Side-chain replacements in a minibinder against a rust fungus gag domain protein

The target is a retrotransposon gag domain-containing protein from Austropuccinia psidii MF-1, possibly a single domain of it: MKVLEFFDGTQPFKVRSFIQSCQLIFHNDPENFSQDGKKVLYATSFLIGRAAKWIEPYLPNLTNQDPNYLLNSWKLFESQLLTLFGDPSEVRKAESELDSLRMKEGGNVLLYIA

The starting design is a minibinder of 72 residues: STPEVVAKIEALLAKSAKKIRKLVKEGDMKGAIKVYRQFLKELRKLGQMKNTAETAKAHPKAFMEILDALGL

Computed backbone of the complex, before any changes:
Amino acid sequence: MKVLEFFDGTQPFKVRSFIQSCQLIFHNDPENFSQDGKKVLYATSFLIGRAAKWIEPYLPNLTNQDPNYLLNSWKLFESQLLTLFGDPSEVRKAESELDSLRMKEGGNVLLYIA
Amino acid sequence: STPEVVAKIEALLAKSAKKIRKLVKEGDMKGAIKVYRQFLKELRKLGQMKNTAETAKAHPKAFMEILDALGL
Repeated sequence: MKVLEFFDGTQPFKVRSFIQSCQLIFHNDPENFSQDGKKVLYATSFLIGRAAKWIEPYLPNLTNQDPNYLLNSWKLFESQLLTLFGDPSEVRKAESELDSLRMKEGGNVLLYIA
Repeated sequence: STPEVVAKIEALLAKSAKKIRKLVKEGDMKGAIKVYRQFLKELRKLGQMKNTAETAKAHPKAFMEILDALGL
């Protein structure tokens, strides 16, 4: 059984694995997780420390039905987790991999510019 | 131990769901949200114990009872 750890927001390298574990749980139980609001609220129950402090101001309005409200959008929740607690080097890694692909595909052009 | 913490979490879920259902039935949605927030605070106290992160993962069904009680 896939195990979801509590997430405190102090270990950036754990952000993606927390999200992936949530997504596996959602995919394995689609009857309970058909709506984003249930996905987000379930995930918030595993937030502690700094991560819990971030989400607490939203909880008084958990019945808010605005699709752009944080608790109603898994995509927004995931994006903010990555932005607030994620590893900045993952953005640089993606940029470096893109640059490497450009060098490999168009390397003759770049090398011959001199 | 891990089985004892799991039992505590399950008891907390069941107690919280019962309180929430009562408050929603009485039309007191603000009170129900307050109980839900208190439930999360208690769950987080349990989760800060190193063993509880592994055991709190076990029961989406019981958590869904709390969301059902809120009408979600």

The site combines helices and loops of the target. The binder's second helix lies across target S45, I48, E56, L59, P60 and L62, while its third meets target V3, N32, F33, K38, L41 and Y42. Nothing here is measured in a laboratory: the structures and the outcomes are all computed. Each mutant is made by replacing binder residues in the best design so far.

1. E54N changes a third-helix glutamate that has no lasting contact with the target. The mutant should bind about as well as the starting design, and is not kept. The asparagine lies against target V3, L4 and E5, but these peripheral contacts seem to add little.

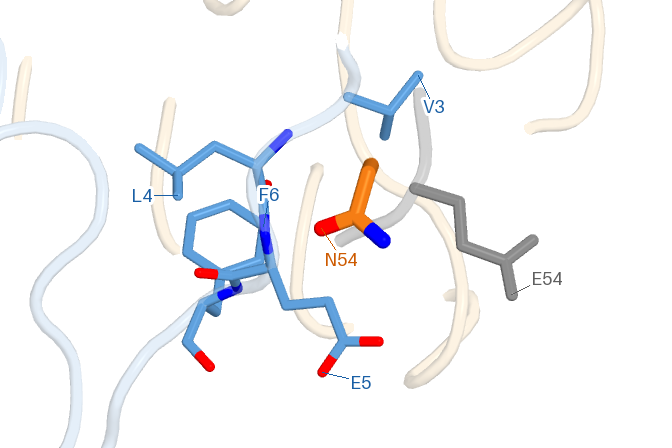
E54N beside target V3, L4, E5 and F6, with the old side chain gray, the new one orange and target residues blue. Here and below, any dashes link polar atoms that lie close in one sampled model; the text follows the consensus of the predictions, so the two can differ.

2. L72W enlarges the binder's last residue, which only grazes target K38, L41 and L62. With this replacement, binding is expected to decrease. The tryptophan rests against all three and target G37, and its backbone hydrogen-bonds to K38. The added contacts do not explain the loss, although the large ring may be awkward to accommodate.

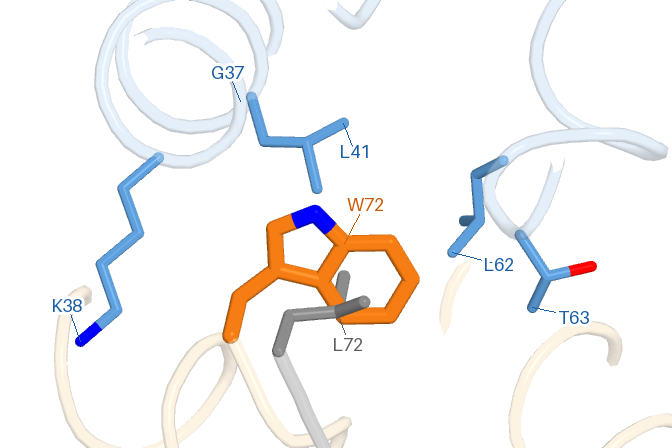
L72W with target G37, K38, L41, L62 and T63.

3. R37N+R44K+Q48R alters the second helix. Both arginines form salt bridges with target E56. Binder R37 also covers target L59 and P60, binder R44 touches target L47, I48 and A52 and hydrogen-bonds to the L47 backbone, and binder Q48 meets target I48. Relative to the starting design, the predicted interaction is far weaker. No reliable bound arrangement emerges, so new contacts cannot be assigned. Lysine keeps the charge at 44 but lacks arginine's branched hydrogen-bonding group, one possible cause among several.

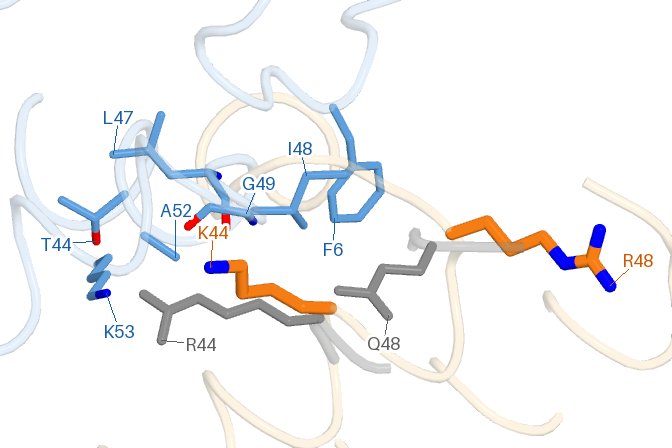
R44K and Q48R, laid onto the earlier design's pose, near target F6, T44, L47, I48 and A52.

4. I33L+L40I+F63Y makes conservative changes where binder I33 touches target P60 and L62, binder L40 touches target S45 and L59, and binder F63 touches target L41, Y42 and S45. Predicted binding drops steeply, and again the binder's placement is uncertain. Shifted branching or an added hydroxyl may disturb a close fit, but the effects cannot be separated.

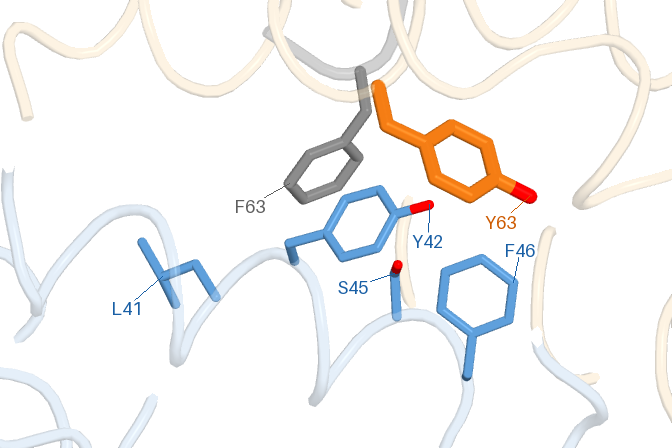
F63Y with target L41, Y42, S45 and F46.

5. G47M+F63Y+L70F pairs the same tyrosine with larger side chains at binder G47, which skims target F6, and binder L70, which has no steady contact. The mutant should bind less tightly than the starting design. The methionine reaches target F6 and F46, the phenylalanine reaches target L62, and binder D68 gains a salt bridge with target K38. The tyrosine, however, loses target L41. Its hydroxyl may suit this spot poorly, though it is never tested alone.

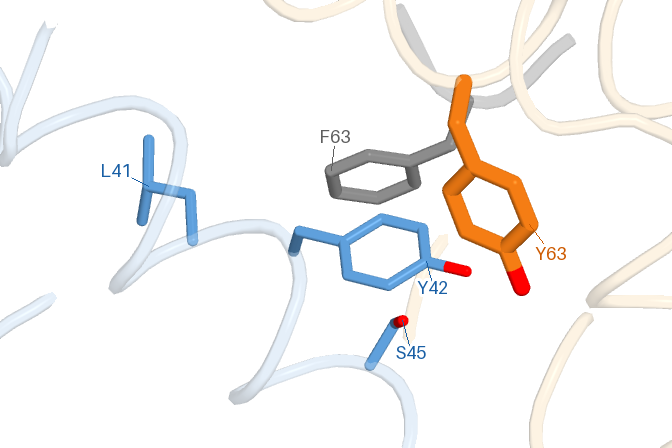
F63Y with target L41, Y42 and S45.

6. K50Q+A53P+M64F changes two binder residues without steady contacts, along with M64, which lies on target N32 and F33. Binding is expected to increase, and this mutant becomes the best design so far. Binder F64 keeps both neighbours and adds target Y42, while Q50 stays clear and P53 brushes target M1 and V3. Binder N51 now hydrogen-bonds to the backbone of target L4, and binder R44 and H59 reach target F6 and S45, respectively. An aromatic ring among aromatic neighbours may help, as may a proline steadying the start of the third helix.

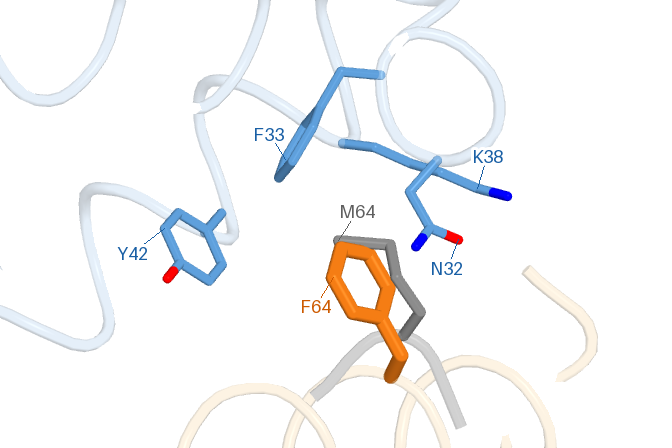
M64F with target N32, F33, K38 and Y42.

7. Q48D+T52I+L72A replaces binder Q48, now against target F6 and I48, binder T52, which grazes target V3, and binder L72, now on target L62. Relative to the best design so far, the predicted interaction is much weaker. Neither the aspartate nor the isoleucine holds a contact, and the alanine only skims target Q35, K38 and L41. Binder R44 also loses target F6 and a hydrogen bond to the backbone of target T44. Loosening around F6 and L62 plausibly contributes.

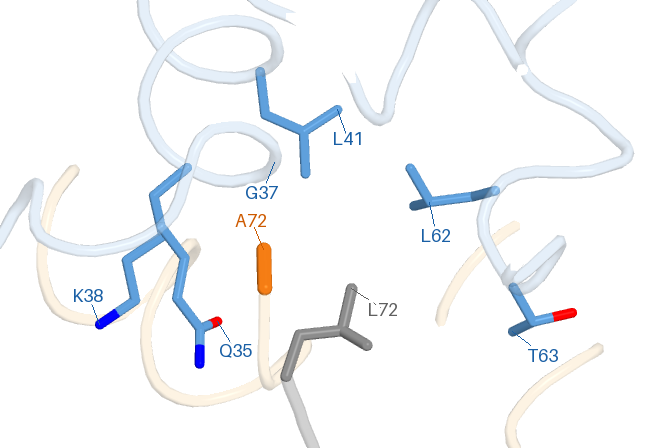
L72A with target Q35, K38, L41 and L62.

8. Y36F+A56S+F63L changes binder Y36 on target L62, binder A56 on target V3, and binder F63 on target L41, Y42 and S45. Predicted binding rises, and all three replacements are carried forward. Binder F36 and S56 keep their predecessors' partners, and L63 retains only target Y42. Binder L67 picks up target L41, while binder F64 leaves Y42. The contacts offer no clear explanation, but removing a hydroxyl at 36 may suit the nonpolar surface of target L62.

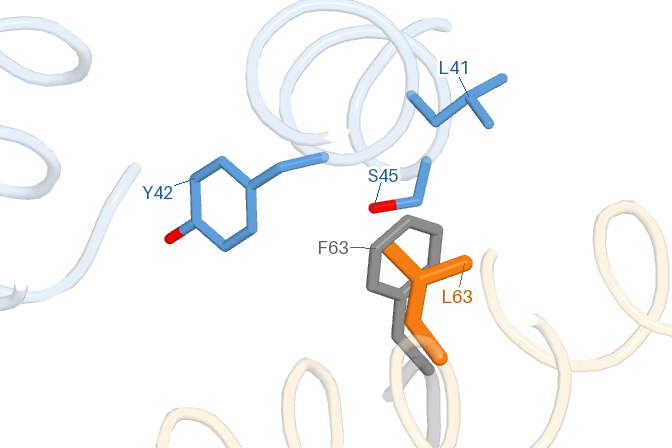
F63L with target L41, Y42 and S45.

9. F36Y+L40I+R44S restores the tyrosine beside target L62 and changes binder L40, on target S45. It also removes the arginine that covers target F6, L47 and I48, pairs with E56, and hydrogen-bonds to the T44 and L47 backbones. The mutant should bind far less tightly than the best design so far. Binder Y36 and I40 keep the old contacts, but the serine scarcely reaches the target, and binder I33 slips off target L62. Losing the arginine's network is the most evident likely cause.

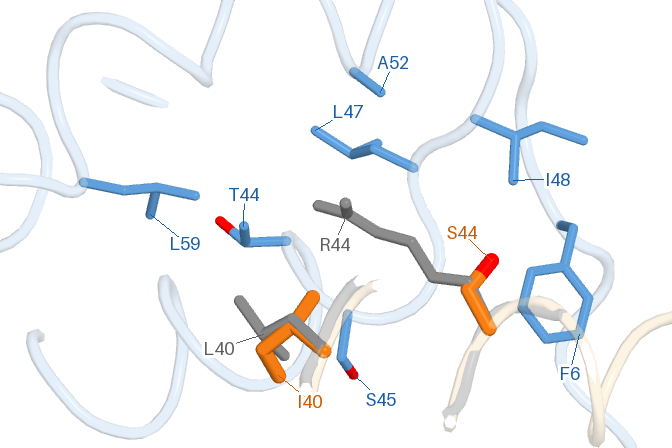
R44S and L40I with target F6, T44, S45, L47, I48 and L59.

10. F36Y+S56A+F64M returns three binder positions to their starting residues. F36 touches target L62, S56 touches target V3, and F64 touches target N32, F33 and K38. Binding is expected to decrease sharply. The tyrosine and alanine keep the same partners, and the methionine exchanges target K38 for Y42. Such modest shifts do not account for the loss, which suggests that at least one of the discarded side chains fits its surroundings better.

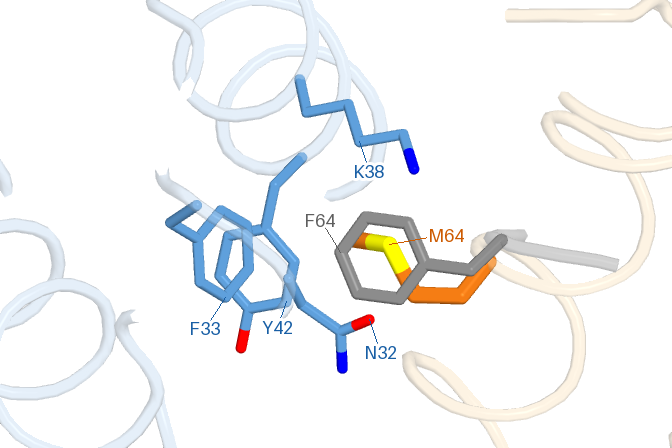
F64M with target N32, F33, K38 and Y42.

11. F36L+Q48E+L72I changes two binder residues that rest on target L62, and the glutamine lying on target F6 and I48. The predicted interaction is far weaker than that of the best design so far. Binder I72 still meets L62, but L36 hardly does, E48 keeps only target I48, and binder M29 loses target T63. Leucine may be too short at 36, and a charge at 48 may sit poorly beside nonpolar residues.

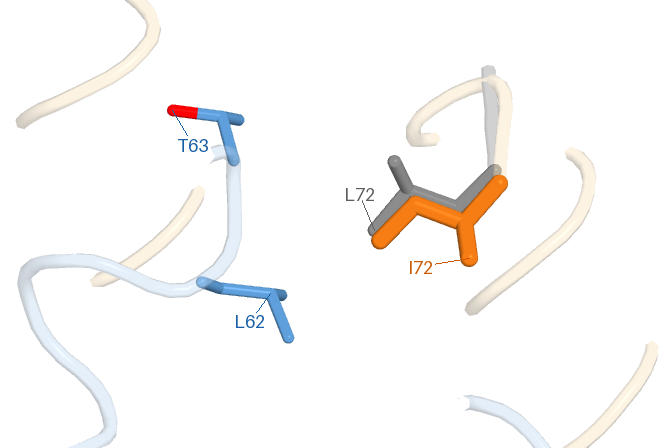
L72I with target L62 and T63.

12. R37V+L40Q+F64V replaces binder R37, on target E56, L59 and P60, binder L40, on target S45, and binder F64, on target N32, F33 and K38. Predicted binding drops a long way. Binder V37 keeps only L59, V64 trades K38 for target Y42, and Q40 hydrogen-bonds to target T44 and S45. Binder R44 and Q48 both lose target F6, although binder L43 gains it. The new hydrogen bonds apparently cannot make up for smaller side chains and rearranged packing.

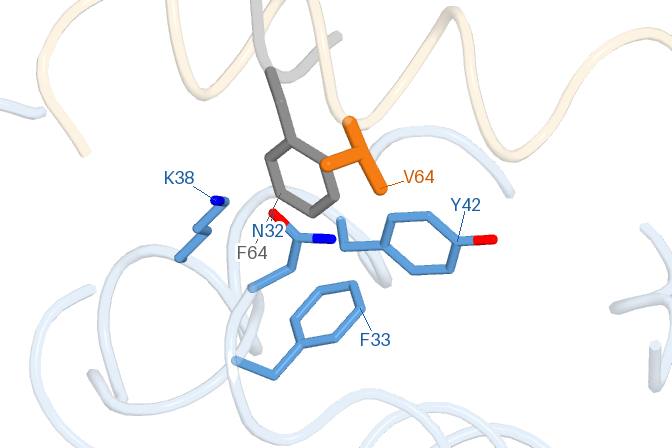
F64V with target N32, F33, K38 and Y42.

13. P60K replaces a proline in the binder's third helix that touches target Y42. The mutant should bind more tightly, and becomes the best design so far. The lysine lies along target F33 and Y42 and forms a salt bridge with target D29, while binder L67 gains target K38. This gain belongs to a single replacement. Lysine probably suits the spot because its hydrocarbon stem covers the rings while its charge reaches the acid, and removing proline may also favor a regular helix.

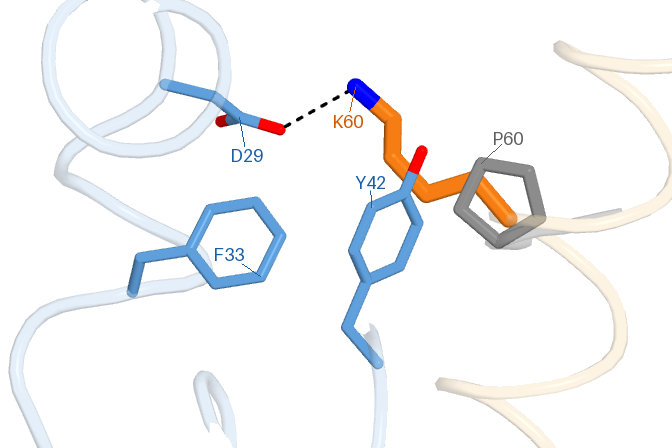
P60K with target D29, F33 and Y42.

14. F36V+L40D+L72A shrinks both binder F36 and L72, which rest on target L62, and puts an acid in place of the leucine on target S45. Binding is expected to decrease greatly. The valine still meets L62, but the aspartate only brushes target S45 and L59, and the alanine loses contact. Binder M29 and I33 leave target T63 and L62, respectively, and the salt bridge from binder R37 breaks. Thinner nonpolar cover and a partly buried charge are both plausible causes.

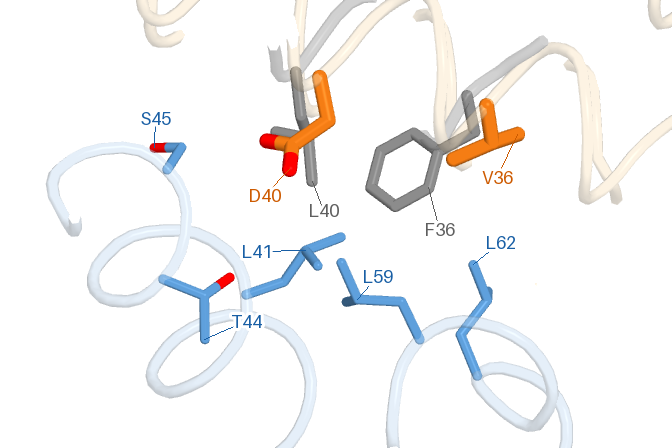
L40D and F36V with target L41, T44, S45, L59 and L62.

15. L43Y+K60S+L70M changes binder L43 and L70, which graze target S45 and L62, respectively, and removes the lysine spanning target D29, F33 and Y42. Relative to the best design so far, the predicted interaction is weaker. The tyrosine settles on target F6 and S45 and the methionine on L62, but the serine barely reaches Y42. Binder H59 also loses F6. A short residue at 60 may give up more than the others supply.

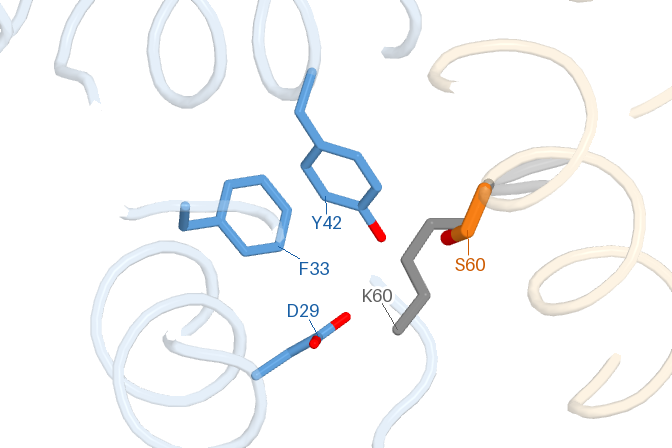
K60S with target D29, F33 and Y42.

16. R37M+K60Q+L63F removes the binder's salt bridges from R37 to target E56 and from K60 to target D29, and enlarges binder L63 beside target Y42. Predicted binding stays about level, and the mutant is not adopted. The methionine still covers target L59 and P60, the glutamine touches and hydrogen-bonds to Y42, and the phenylalanine adds target L41. Neither salt bridge seems essential when long side chains preserve much of the packing.

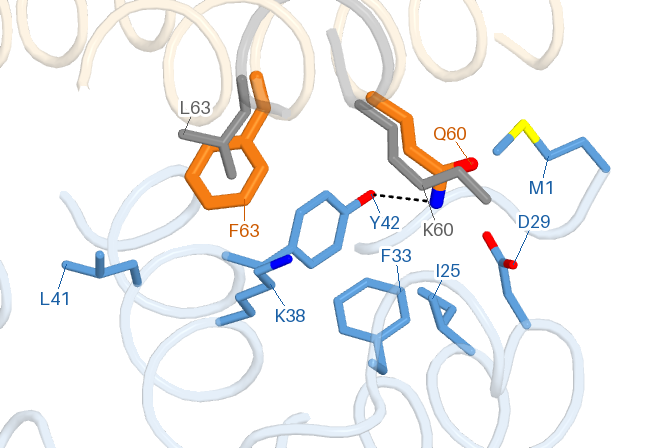
K60Q and L63F with target D29, F33, L41 and Y42.

17. R37E+M49E+H59G reverses the binder charge facing target E56 and changes binder M49, which has no steady contact. It also removes a histidine that touches target F6, S45 and F46 and hydrogen-bonds to S45. The mutant should bind about as well as the best design so far, which is retained. Binder E37 still lies on target L59 and P60, while E49 and G59 hold no contacts. Reach therefore appears to matter more than charge at 37. The contacts do not explain why the histidine can be spared.

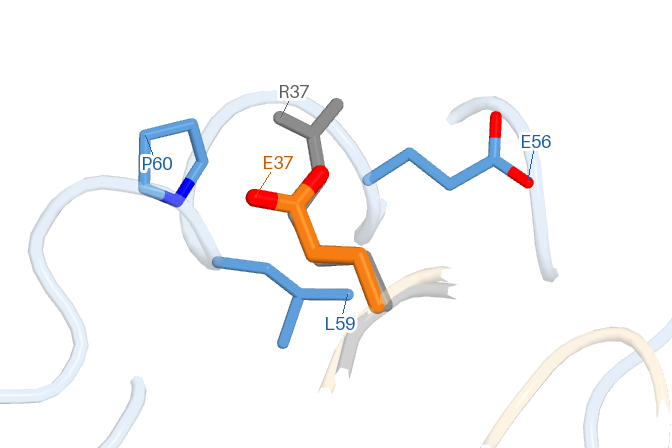
R37E with target E56, L59 and P60.

18. L63F alone restores the starting residue where the binder's leucine touches target Y42. Binding is expected to stay level, so the leucine remains. The ring adds target L41 and S45, but binder L67 loses L41, binder K60 loses target F33, and binder Q48 loses target F6. These changes may cancel, and they suggest that F63L was not the main source of the gain in mutant 8.

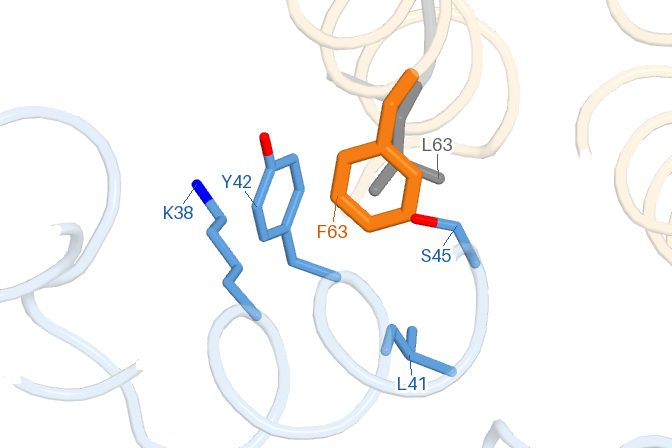
L63F with target K38, L41, Y42 and S45.

19. L43N+L63I+L67M replaces three binder leucines: L43 grazes target S45, L63 touches target Y42, and L67 touches target K38 and L41. The predicted interaction is weaker than that of the best design so far. The asparagine has no steady contact, the isoleucine adds S45, and the methionine keeps both partners. The contacts say little here, although asparagine and isoleucine both favor helices less than leucine does.

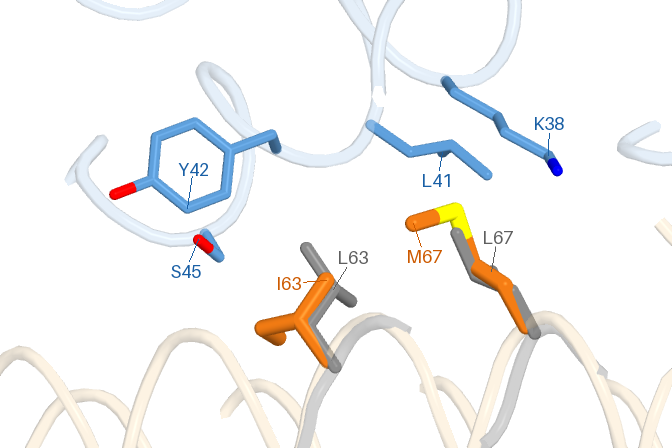
L67M and L63I with target K38, L41, Y42 and S45.

The best design overall is mutant 13, which carries Y36F+K50Q+A53P+A56S+P60K+F63L+M64F. It is predicted to bind far better than the starting design, with a confidently modelled interface.

Its sequence is: STPEVVAKIEALLAKSAKKIRKLVKEGDMKGAIKVFRQFLKELRKLGQMQNTPETSKAHKKALFEILDALGL

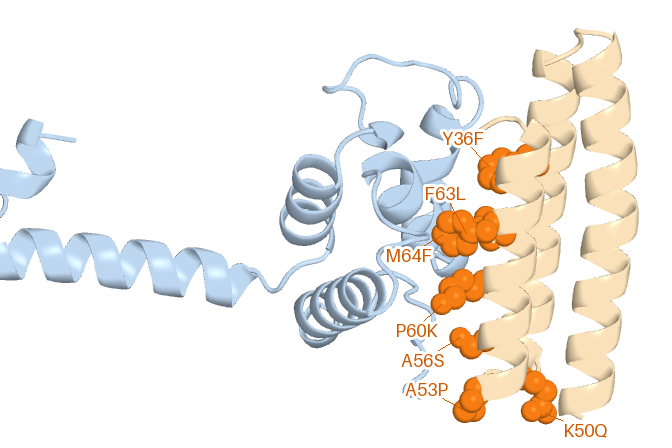
The final complex, with the target pale blue, the binder pale orange and side chains that differ from the start shown as orange spheres.

On the binder's second helix, the predictions favor arginine at 44, where it links the backbone of target T44 and L47 to E56 and covers F6 and I48, with neutral glutamine beside it at 48. They favor nonpolar cover for target L62 from binder I33, F36 and L72, and leucine at 40 against target S45. Binder position 37 appears to need a side chain that spans target L59 and P60, whatever its charge.

On the third helix, the predictions favor lysine at 60, facing target D29, F33 and Y42, although glutamine is tolerated in one combination. They also favor phenylalanine at 64 against target N32 and F33, either leucine or phenylalanine at 63, and leucine at 67 against target K38 and L41.

The replacements to avoid are tryptophan at 72, short residues at 44 or 60, smaller residues at 36 or 64, charges at 48, polar or β-branched residues at 40, and tyrosine at 63. Apart from the tryptophan, these appear only in combinations, so their individual costs remain uncertain. Throughout, extra contacts alone are a poor guide to predicted binding.